# Substitutions in a minibinder against ribosomal protein uS15

The target is small ribosomal subunit protein uS15 from Alphaproteobacteria.

Target sequence: MSQIAPHRREAKTAVIKDNATKSNDTGSPEVQIAVLTHRINELTEHFKAHKKDNHSRRGLLKMVSQRRQLLDYVKAKDNARYQKIIEKNGIRR

Starting binder sequence: GEVERAIAEIKRLIRRLEKGEISADDTFIAMVKVTLENPDRRVIRAVQDALPVVFKYAAIEKAQQ

A model of the two together, with the target as the first chain:
């Protein structure tokens, strides 16, 4: 059930590597926000095909909320870091 | 400001849905677009609060088809 095709796993791994602040960085705000952004973009494209799945609708909004929580946390602690993250991920504000 | 305008747009979308002017699916897509353009916590909350209305009309629309 949870087995993902190797090429899809490689795409998510590339997002992690492209945003890591150090090698093996899987937990920093930079990585977490980039992974969330990738997933949000994928699911948003899914809904352009008008798929009717209420679970996926709630999931999309949950990820958008999680990303905002991380962004606000970073902004409060280090605004310069926050600005770099939103610029890299194309996030407004 | 920007946040208040975004929340007003969410409310406008819900009014149009209730009048039958746009579908539940199109309403959801439009609300997501507003949220991605202004991802403030207050805007996200407004959309989350509106979801039950969207699901209600989605169910009504399905029953009519």
């Amino acid at each position: 059930m949870s087995q993902i095709a190797p090429h899809r796993r490689e795409a998510k791994t590339a997002v992690i590597k492209d945003n890591a602040t150090k090698s093996n960085d899987t937990g920093s705000p930079e990585v977490q926000i980039a992974v969330l952004t990738h997933r949000i973009n994928e699911l948003t494209e899914h809904f352009k095909a008008h798929k009717k799945d209420n679970h996926s609708r709630r999931g999309l909004l949950k990820m958008v909320s999680q990303r905002r929580q991380l962004l606000d946390y970073v902004k409060a602690k280090d605004n310069a870091r926050y600005q770099k993250i939103i610029e890299k991920n194309g996030i407004r504000r | 400001g920007e946040v208040e305008r975004a929340i007003a747009e969410i409310k406008r979308l819900i009014r149009r849905l209730e009048k039958g002017e746009i579908s539940a699916d199109d309403t959801f897509i439009a609300m997501v677009k507003v949220t991605l353009e202004n991802p403030d916590r207050r805007v996200i909350r407004a959309v989350q609060d509106a979801l039950p209305v969207v699901f209600k009309y989605a169910a009504i629309e399905k029953a009519q088809q």

All structures and binding outcomes described here are computed, and none has been tested by experiment.

## I44Q

Modelling I44Q suggests far poorer binding than in the starting design, which remains the running best. Binder Ile44, on helix 3, rests against target Val64, Ser65 and Arg68. With glutamine there, the binder cannot be placed reliably on the target. A polar amide is probably a poor replacement for a branched hydrocarbon beside target Val64.

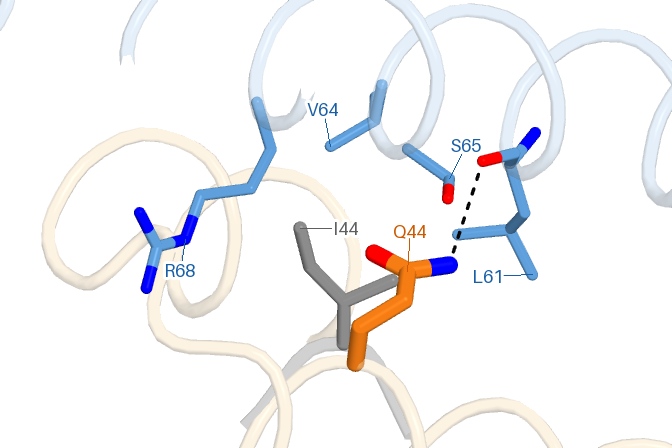
I44Q with target Leu61, Val64, Ser65 and Arg68, showing the old side chain in gray, the new in orange and target residues in blue. Only one of the repeated predictions is pictured each time, with dashes for its possible hydrogen bonds; the text goes by what most predictions agree on, which may be fewer bonds.

## D25N

For D25N, the predicted consequence is a large improvement in binding. Binder Asp25, on helix 2, lies against target Lys52 and forms salt bridges with it and Arg57. Asparagine instead hydrogen-bonds to target Arg57 and the backbone of Phe47, while binder Gln48 gains contact with target Leu61. An amide can donate as well as accept hydrogen bonds, which may suit this site better than a negative charge does. D25N is carried forward.

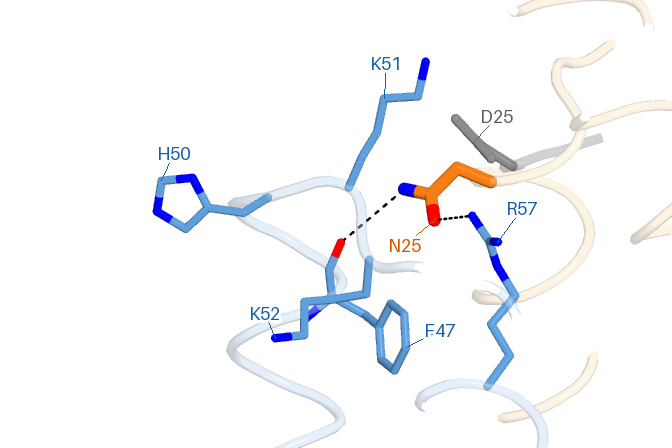
D25N with target Phe47, His50, Lys51, Lys52 and Arg57.

## R41P

Set against the running best, the R41P variant has inferior predicted binding and is not kept. Binder Arg41, on helix 3, contacts target Arg68 and forms a salt bridge with Asp72. Proline preserves only the Arg68 contact, and binder Gln48 leaves target Leu61. The missing charge pair is a likely cost, and proline may also constrain the helix backbone.

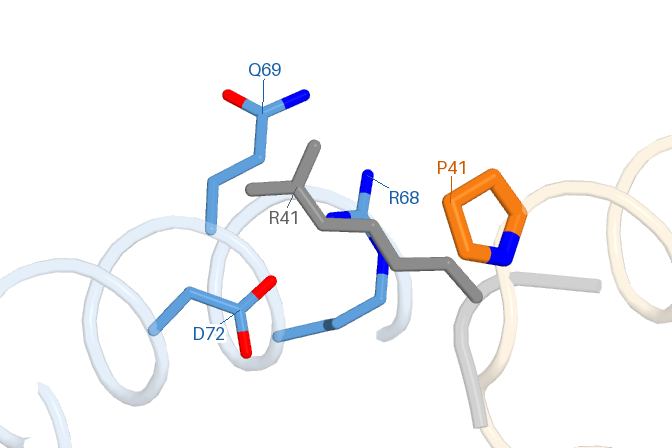
R41P with target Arg68, Gln69 and Asp72.

## F28E

The model estimates that F28E diminishes binding, so phenylalanine stays. Binder Phe28, on helix 2, sits among target Phe47, Arg57, Leu60 and Leu61. Glutamate keeps only Arg57 of these neighbours, forming salt bridges with it and Arg58. The binder shifts, bringing its Val32 against target Arg57 and Leu61 while several helix 3 contacts lapse. The new charge pairs apparently cannot compensate for removing a ring from a hydrophobic patch.

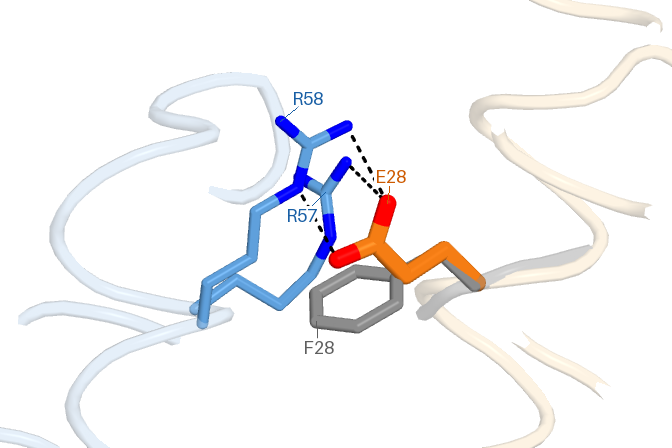
F28E with target Arg57 and Arg58, the old binder superimposed on the new pose.

## F28Y

In the F28Y variant, the binder's predicted hold on the target is essentially unchanged. Tyrosine meets target Phe47, Arg57, Leu60 and Leu61 as phenylalanine does, and adds a hydrogen bond to the Arg57 backbone. The shared aromatic ring seems to be what matters, with the new bond perhaps offset by the cost of taking a hydroxyl out of water. The running best retains Phe28.

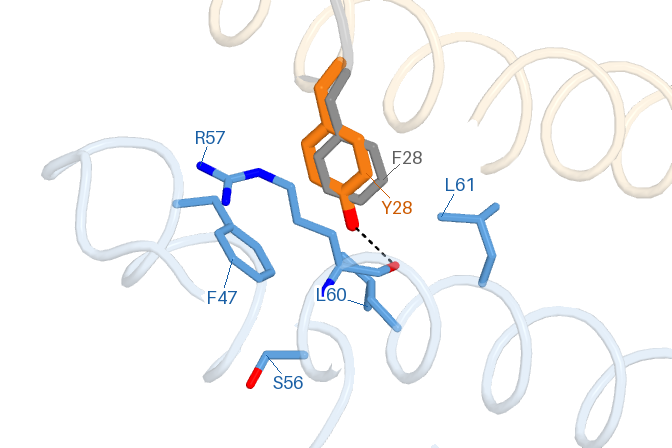
F28Y with target Phe47, Ser56, Arg57, Leu60 and Leu61.

## R41A

Evaluating R41A suggests much poorer binding, and it is set aside. Alanine loses the arginine's salt bridge to target Asp72 and only grazes Arg68, while binder Gln48 again parts from target Leu61. Proline also lacks the bridge but keeps fuller contact with target Arg68 and costs less, so both charge and packing probably contribute here.

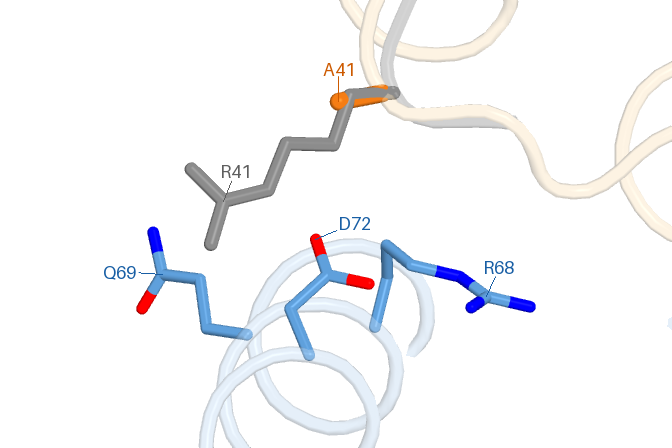
R41A with target Arg68, Gln69 and Asp72.

## F28E and I29E

When F28E and I29E are made together, predicted binding worsens greatly, and neither is kept. Binder Glu28 trades the ring's hydrophobic contacts for a salt bridge to target Arg57. Next along helix 2, binder Ile29 touches target Phe47 and Lys48, whereas Glu29 retains only Phe47. The bridge from binder Arg41 to target Asp72 also disappears. The loss exceeds that of F28E alone, suggesting that a second carboxylate by this patch compounds the damage, although I29E is not examined separately.

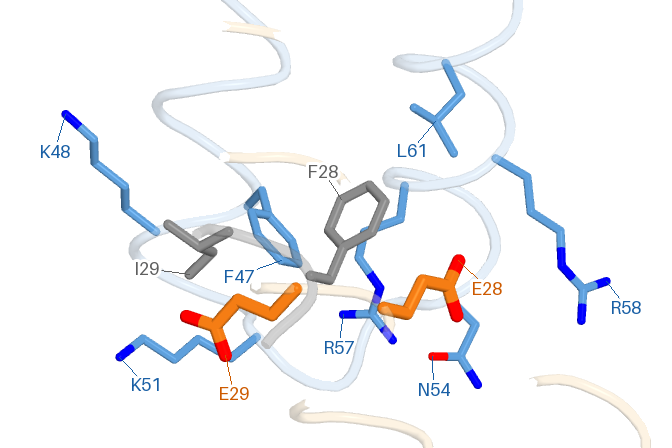
F28E and I29E with target Phe47, Lys48, Lys51, Asn54, Arg57, Arg58 and Leu61.

## F28S

Compared with the running best, the F28S variant is predicted to be far inferior and is discarded. No dependable arrangement of the complex emerges, so its contacts cannot be described. Serine is presumably too small and polar to replace the ring across target Phe47, Leu60 and Leu61, and it lacks the charge with which glutamate pairs to target Arg57.

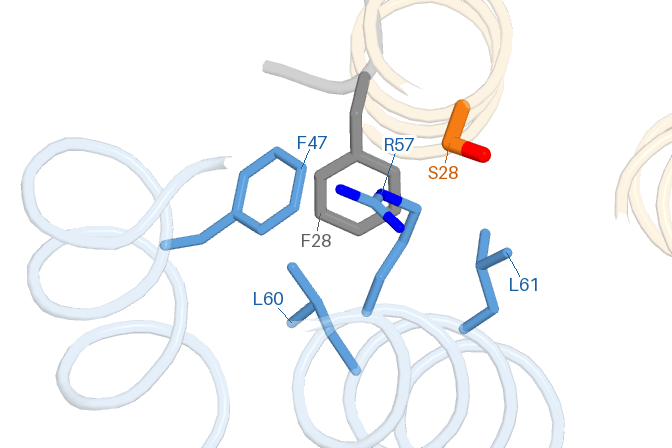
F28S with target Phe47, Arg57, Leu60 and Leu61.

## V32S

By the model's estimate, V32S sharply diminishes binding, so valine is retained. Binder Val32 lies a helical turn beyond Phe28 and shares its contact with target Leu60. The serine variant has no well-defined position on the target. Modest as its contact appears, valine may complete a hydrophobic surface that a hydroxyl would interrupt.

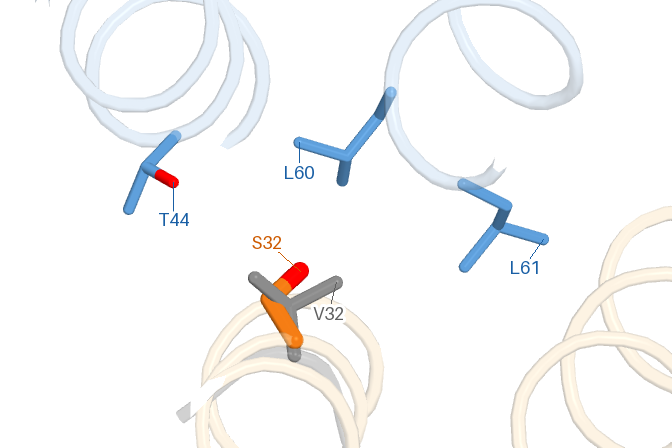
V32S with target Thr44, Leu60 and Leu61.

## I29Y and N38V

With I29Y and N38V together, the binder's computed hold is stronger. Binder Tyr29 keeps the isoleucine's contacts with target Phe47 and Lys48 and extends to Thr44. In a binder loop, Asn38 has no persistent target partner, while Val38 brushes target Arg93. Binder Asn25 also gains contact with target Lys51. Wider coverage by the ring is a plausible explanation, but no variant separates the two substitutions. Both join D25N in the running best.

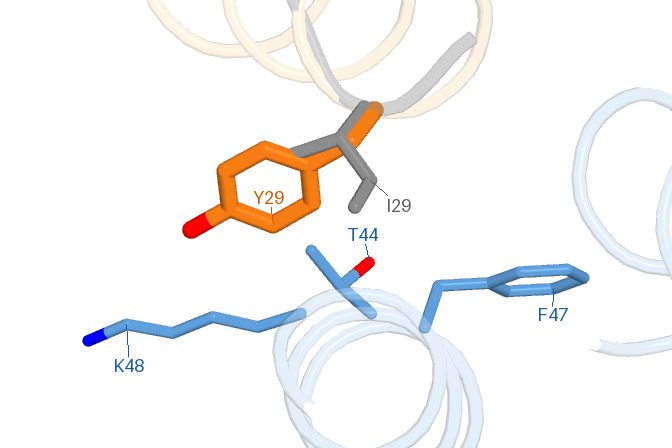
I29Y with target Thr44, Phe47 and Lys48.

## I44T

Modelling I44T points to far poorer binding, and isoleucine stays. Where binder Ile44 fits against target Val64, Ser65 and Arg68, threonine only skims Leu61 and Val64. Among other changes, binder Asn25 loses its hydrogen bond to target Arg57, and binder Tyr29 leaves target Phe47. Threonine is branched like isoleucine but shorter and polar. Taken with I44Q, this suggests a need for nonpolar bulk.

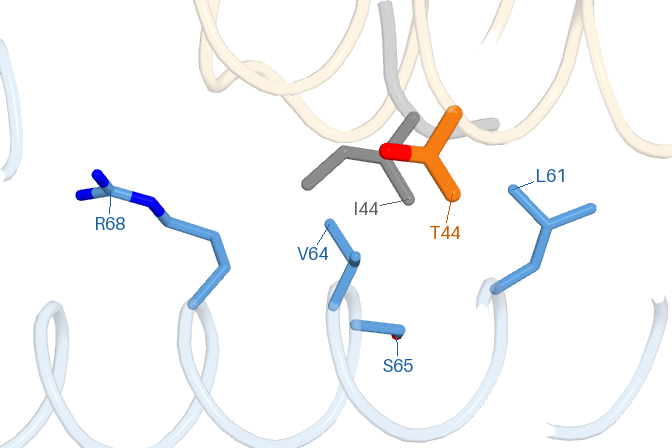
I44T with target Leu61, Val64, Ser65 and Arg68.

## F55W

The expected consequence of F55W is that binding worsens, so it is not adopted. Binder Phe55, on helix 3, spans target Asn54, Arg57 and Arg58, but tryptophan meets only Arg57. Although binder Leu36 gains contact with target Val64, binder Asn25 loses its bond to target Phe47, and binder Phe28 leaves target Leu60. The larger ring may fit poorly enough to disturb the seating of helix 2.

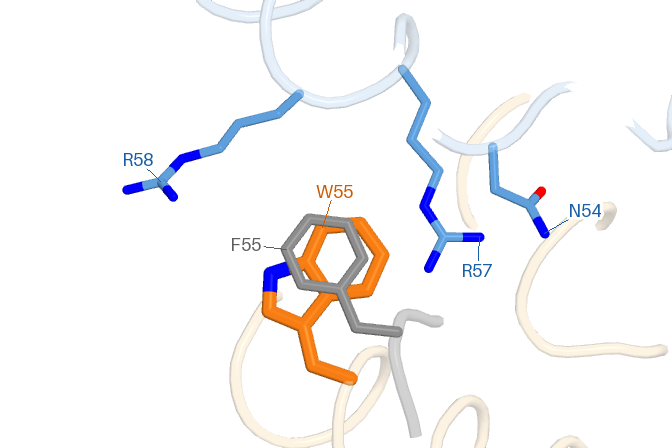
F55W with target Asn54, Arg57 and Arg58.

## E2D and L51D

Against the running best, the variant combining E2D and L51D has far inferior predicted binding, and both are dropped. On binder helix 1, shortening Glu2 removes a salt bridge to target Arg93. On helix 3, Asp51 still contacts target Leu61, but presents a charge where leucine offers hydrocarbon. Binder Asn25 loses its bond to target Phe47, and binder Phe55 leaves target Arg58. A carboxylate against leucine is a likely penalty, though this variant cannot apportion the loss.

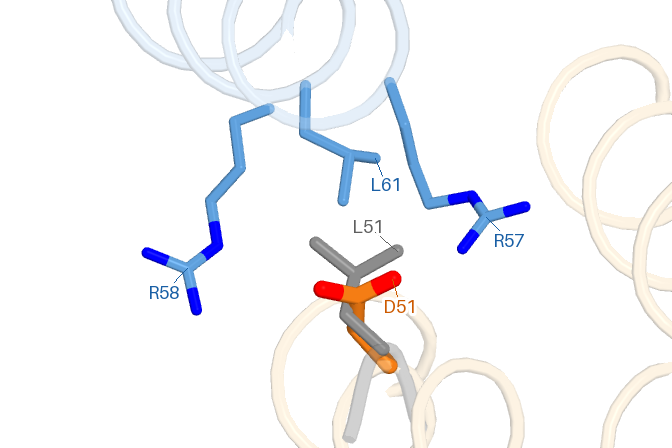
L51D with target Arg57, Arg58 and Leu61.

## K33N

The model estimates that K33N weakens binding, so lysine remains. Binder Lys33, on helix 2, makes marginal contact with target Thr44, and asparagine makes no lasting contact. That small difference does not explain the result well. The effect may be indirect, since binder Asn25 loses its contacts with target Phe47 and Lys51, and binder Phe28 separates from target Leu61.

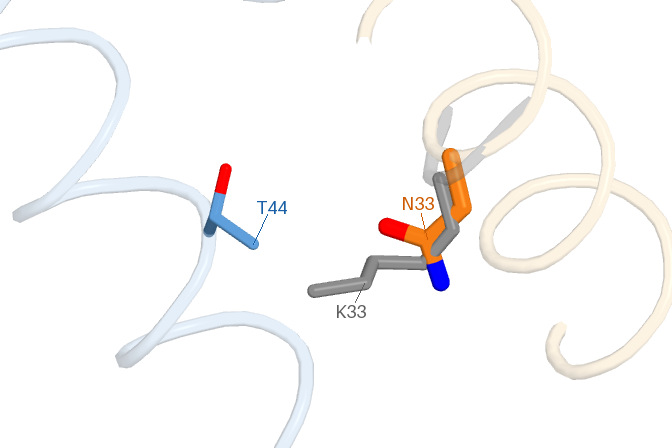
K33N with target Thr44.

## E37D

In the E37D variant, the binder's modelled hold is about the same, and the running best keeps glutamate. Binder Glu37, on helix 2, lies along target Arg92 and forms a salt bridge with it. The shorter aspartate gives up the packing but preserves the bridge, which suggests that the charge is sufficient. Binder Asn25 loses contact with target Lys51 at no evident cost.

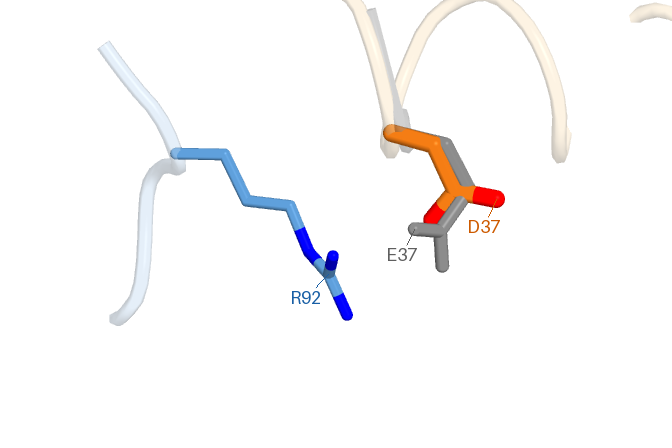
E37D with target Arg92.

## V47A

Assessment of V47A suggests better binding, and it is carried forward. Binder Val47, on helix 3, contacts target Leu61. Alanine maintains that contact, while binder Leu51 gains one with target Arg58. The smaller side chain may let the helix settle more closely, and alanine also favors helical structure more than valine does.

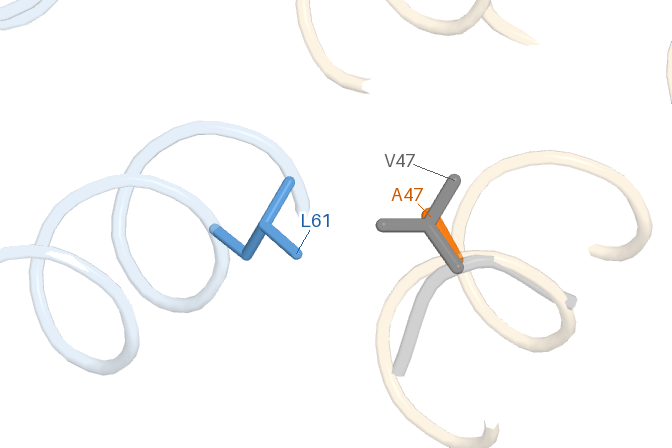
V47A with target Leu61.

## E2Q

With E2Q, binding is predicted to hold roughly steady, and the running best is unaltered. Glutamine loses the salt bridge from binder Glu2 to target Arg93, and binder Glu37 and Pro39 also lose their contacts with that arginine. These interactions thus appear dispensable, which indirectly points to L51D as the costlier partner of E2D.

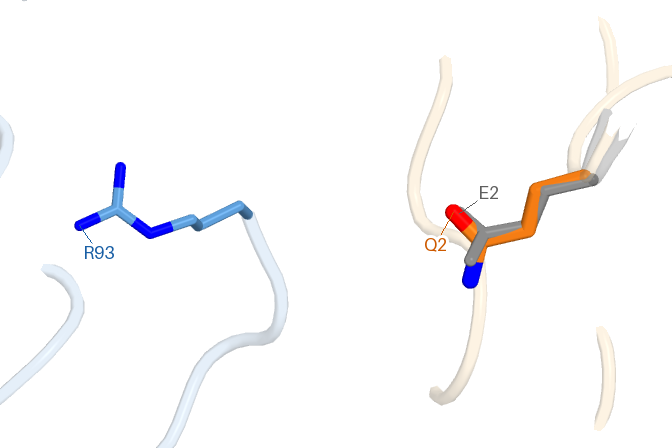
E2Q with target Arg93.

## The final design: D25N, I29Y, N38V and V47A

The best design overall carries D25N, I29Y, N38V and V47A. It is predicted to bind far better than the starting design, and its interface is modelled with confidence.

Final binder sequence: GEVERAIAEIKRLIRRLEKGEISANDTFYAMVKVTLEVPDRRVIRAAQDALPVVFKYAAIEKAQQ

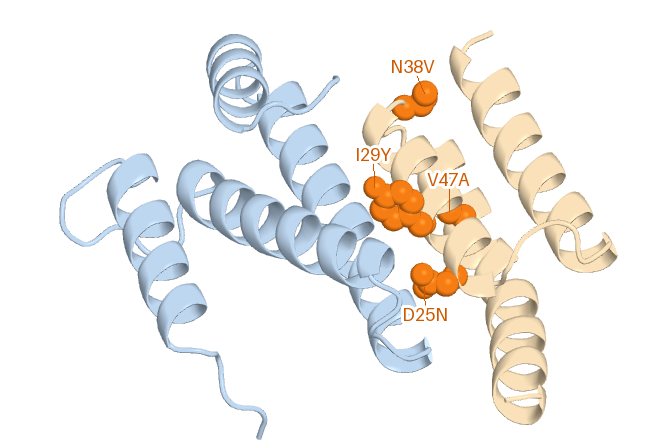
The final complex, with the target in pale blue, the binder in pale orange and the side chains that differ from the start as orange spheres.

## What the target wants from a binder

The predictions favor a hydrophobic face on binder helices 2 and 3, covering target Phe47, Leu60, Leu61 and Val64. On the binder, this means phenylalanine or tyrosine at 28, nonpolar side chains such as valine at 32 and isoleucine at 44, and probably leucine at 51. Size must suit the site, as alanine is preferred to valine at 47 and phenylalanine to tryptophan at 55. Tyr29 and Val38 are favored as a pair.

Around this face, the predictions favor binder Asn25 bonding to the backbone of target Phe47, and binder Arg41 pairing with target Asp72. Either acidic residue serves at binder position 37 opposite target Arg92, lysine is preferred to asparagine at 33, and the charge at 2 appears optional. The changes to avoid are small polar or acidic replacements within the hydrophobic face, glutamine at 44 and removal of Arg41. Although the target site is rich in arginine and lysine, salt bridges to it are not predicted to make up for lost hydrophobic packing.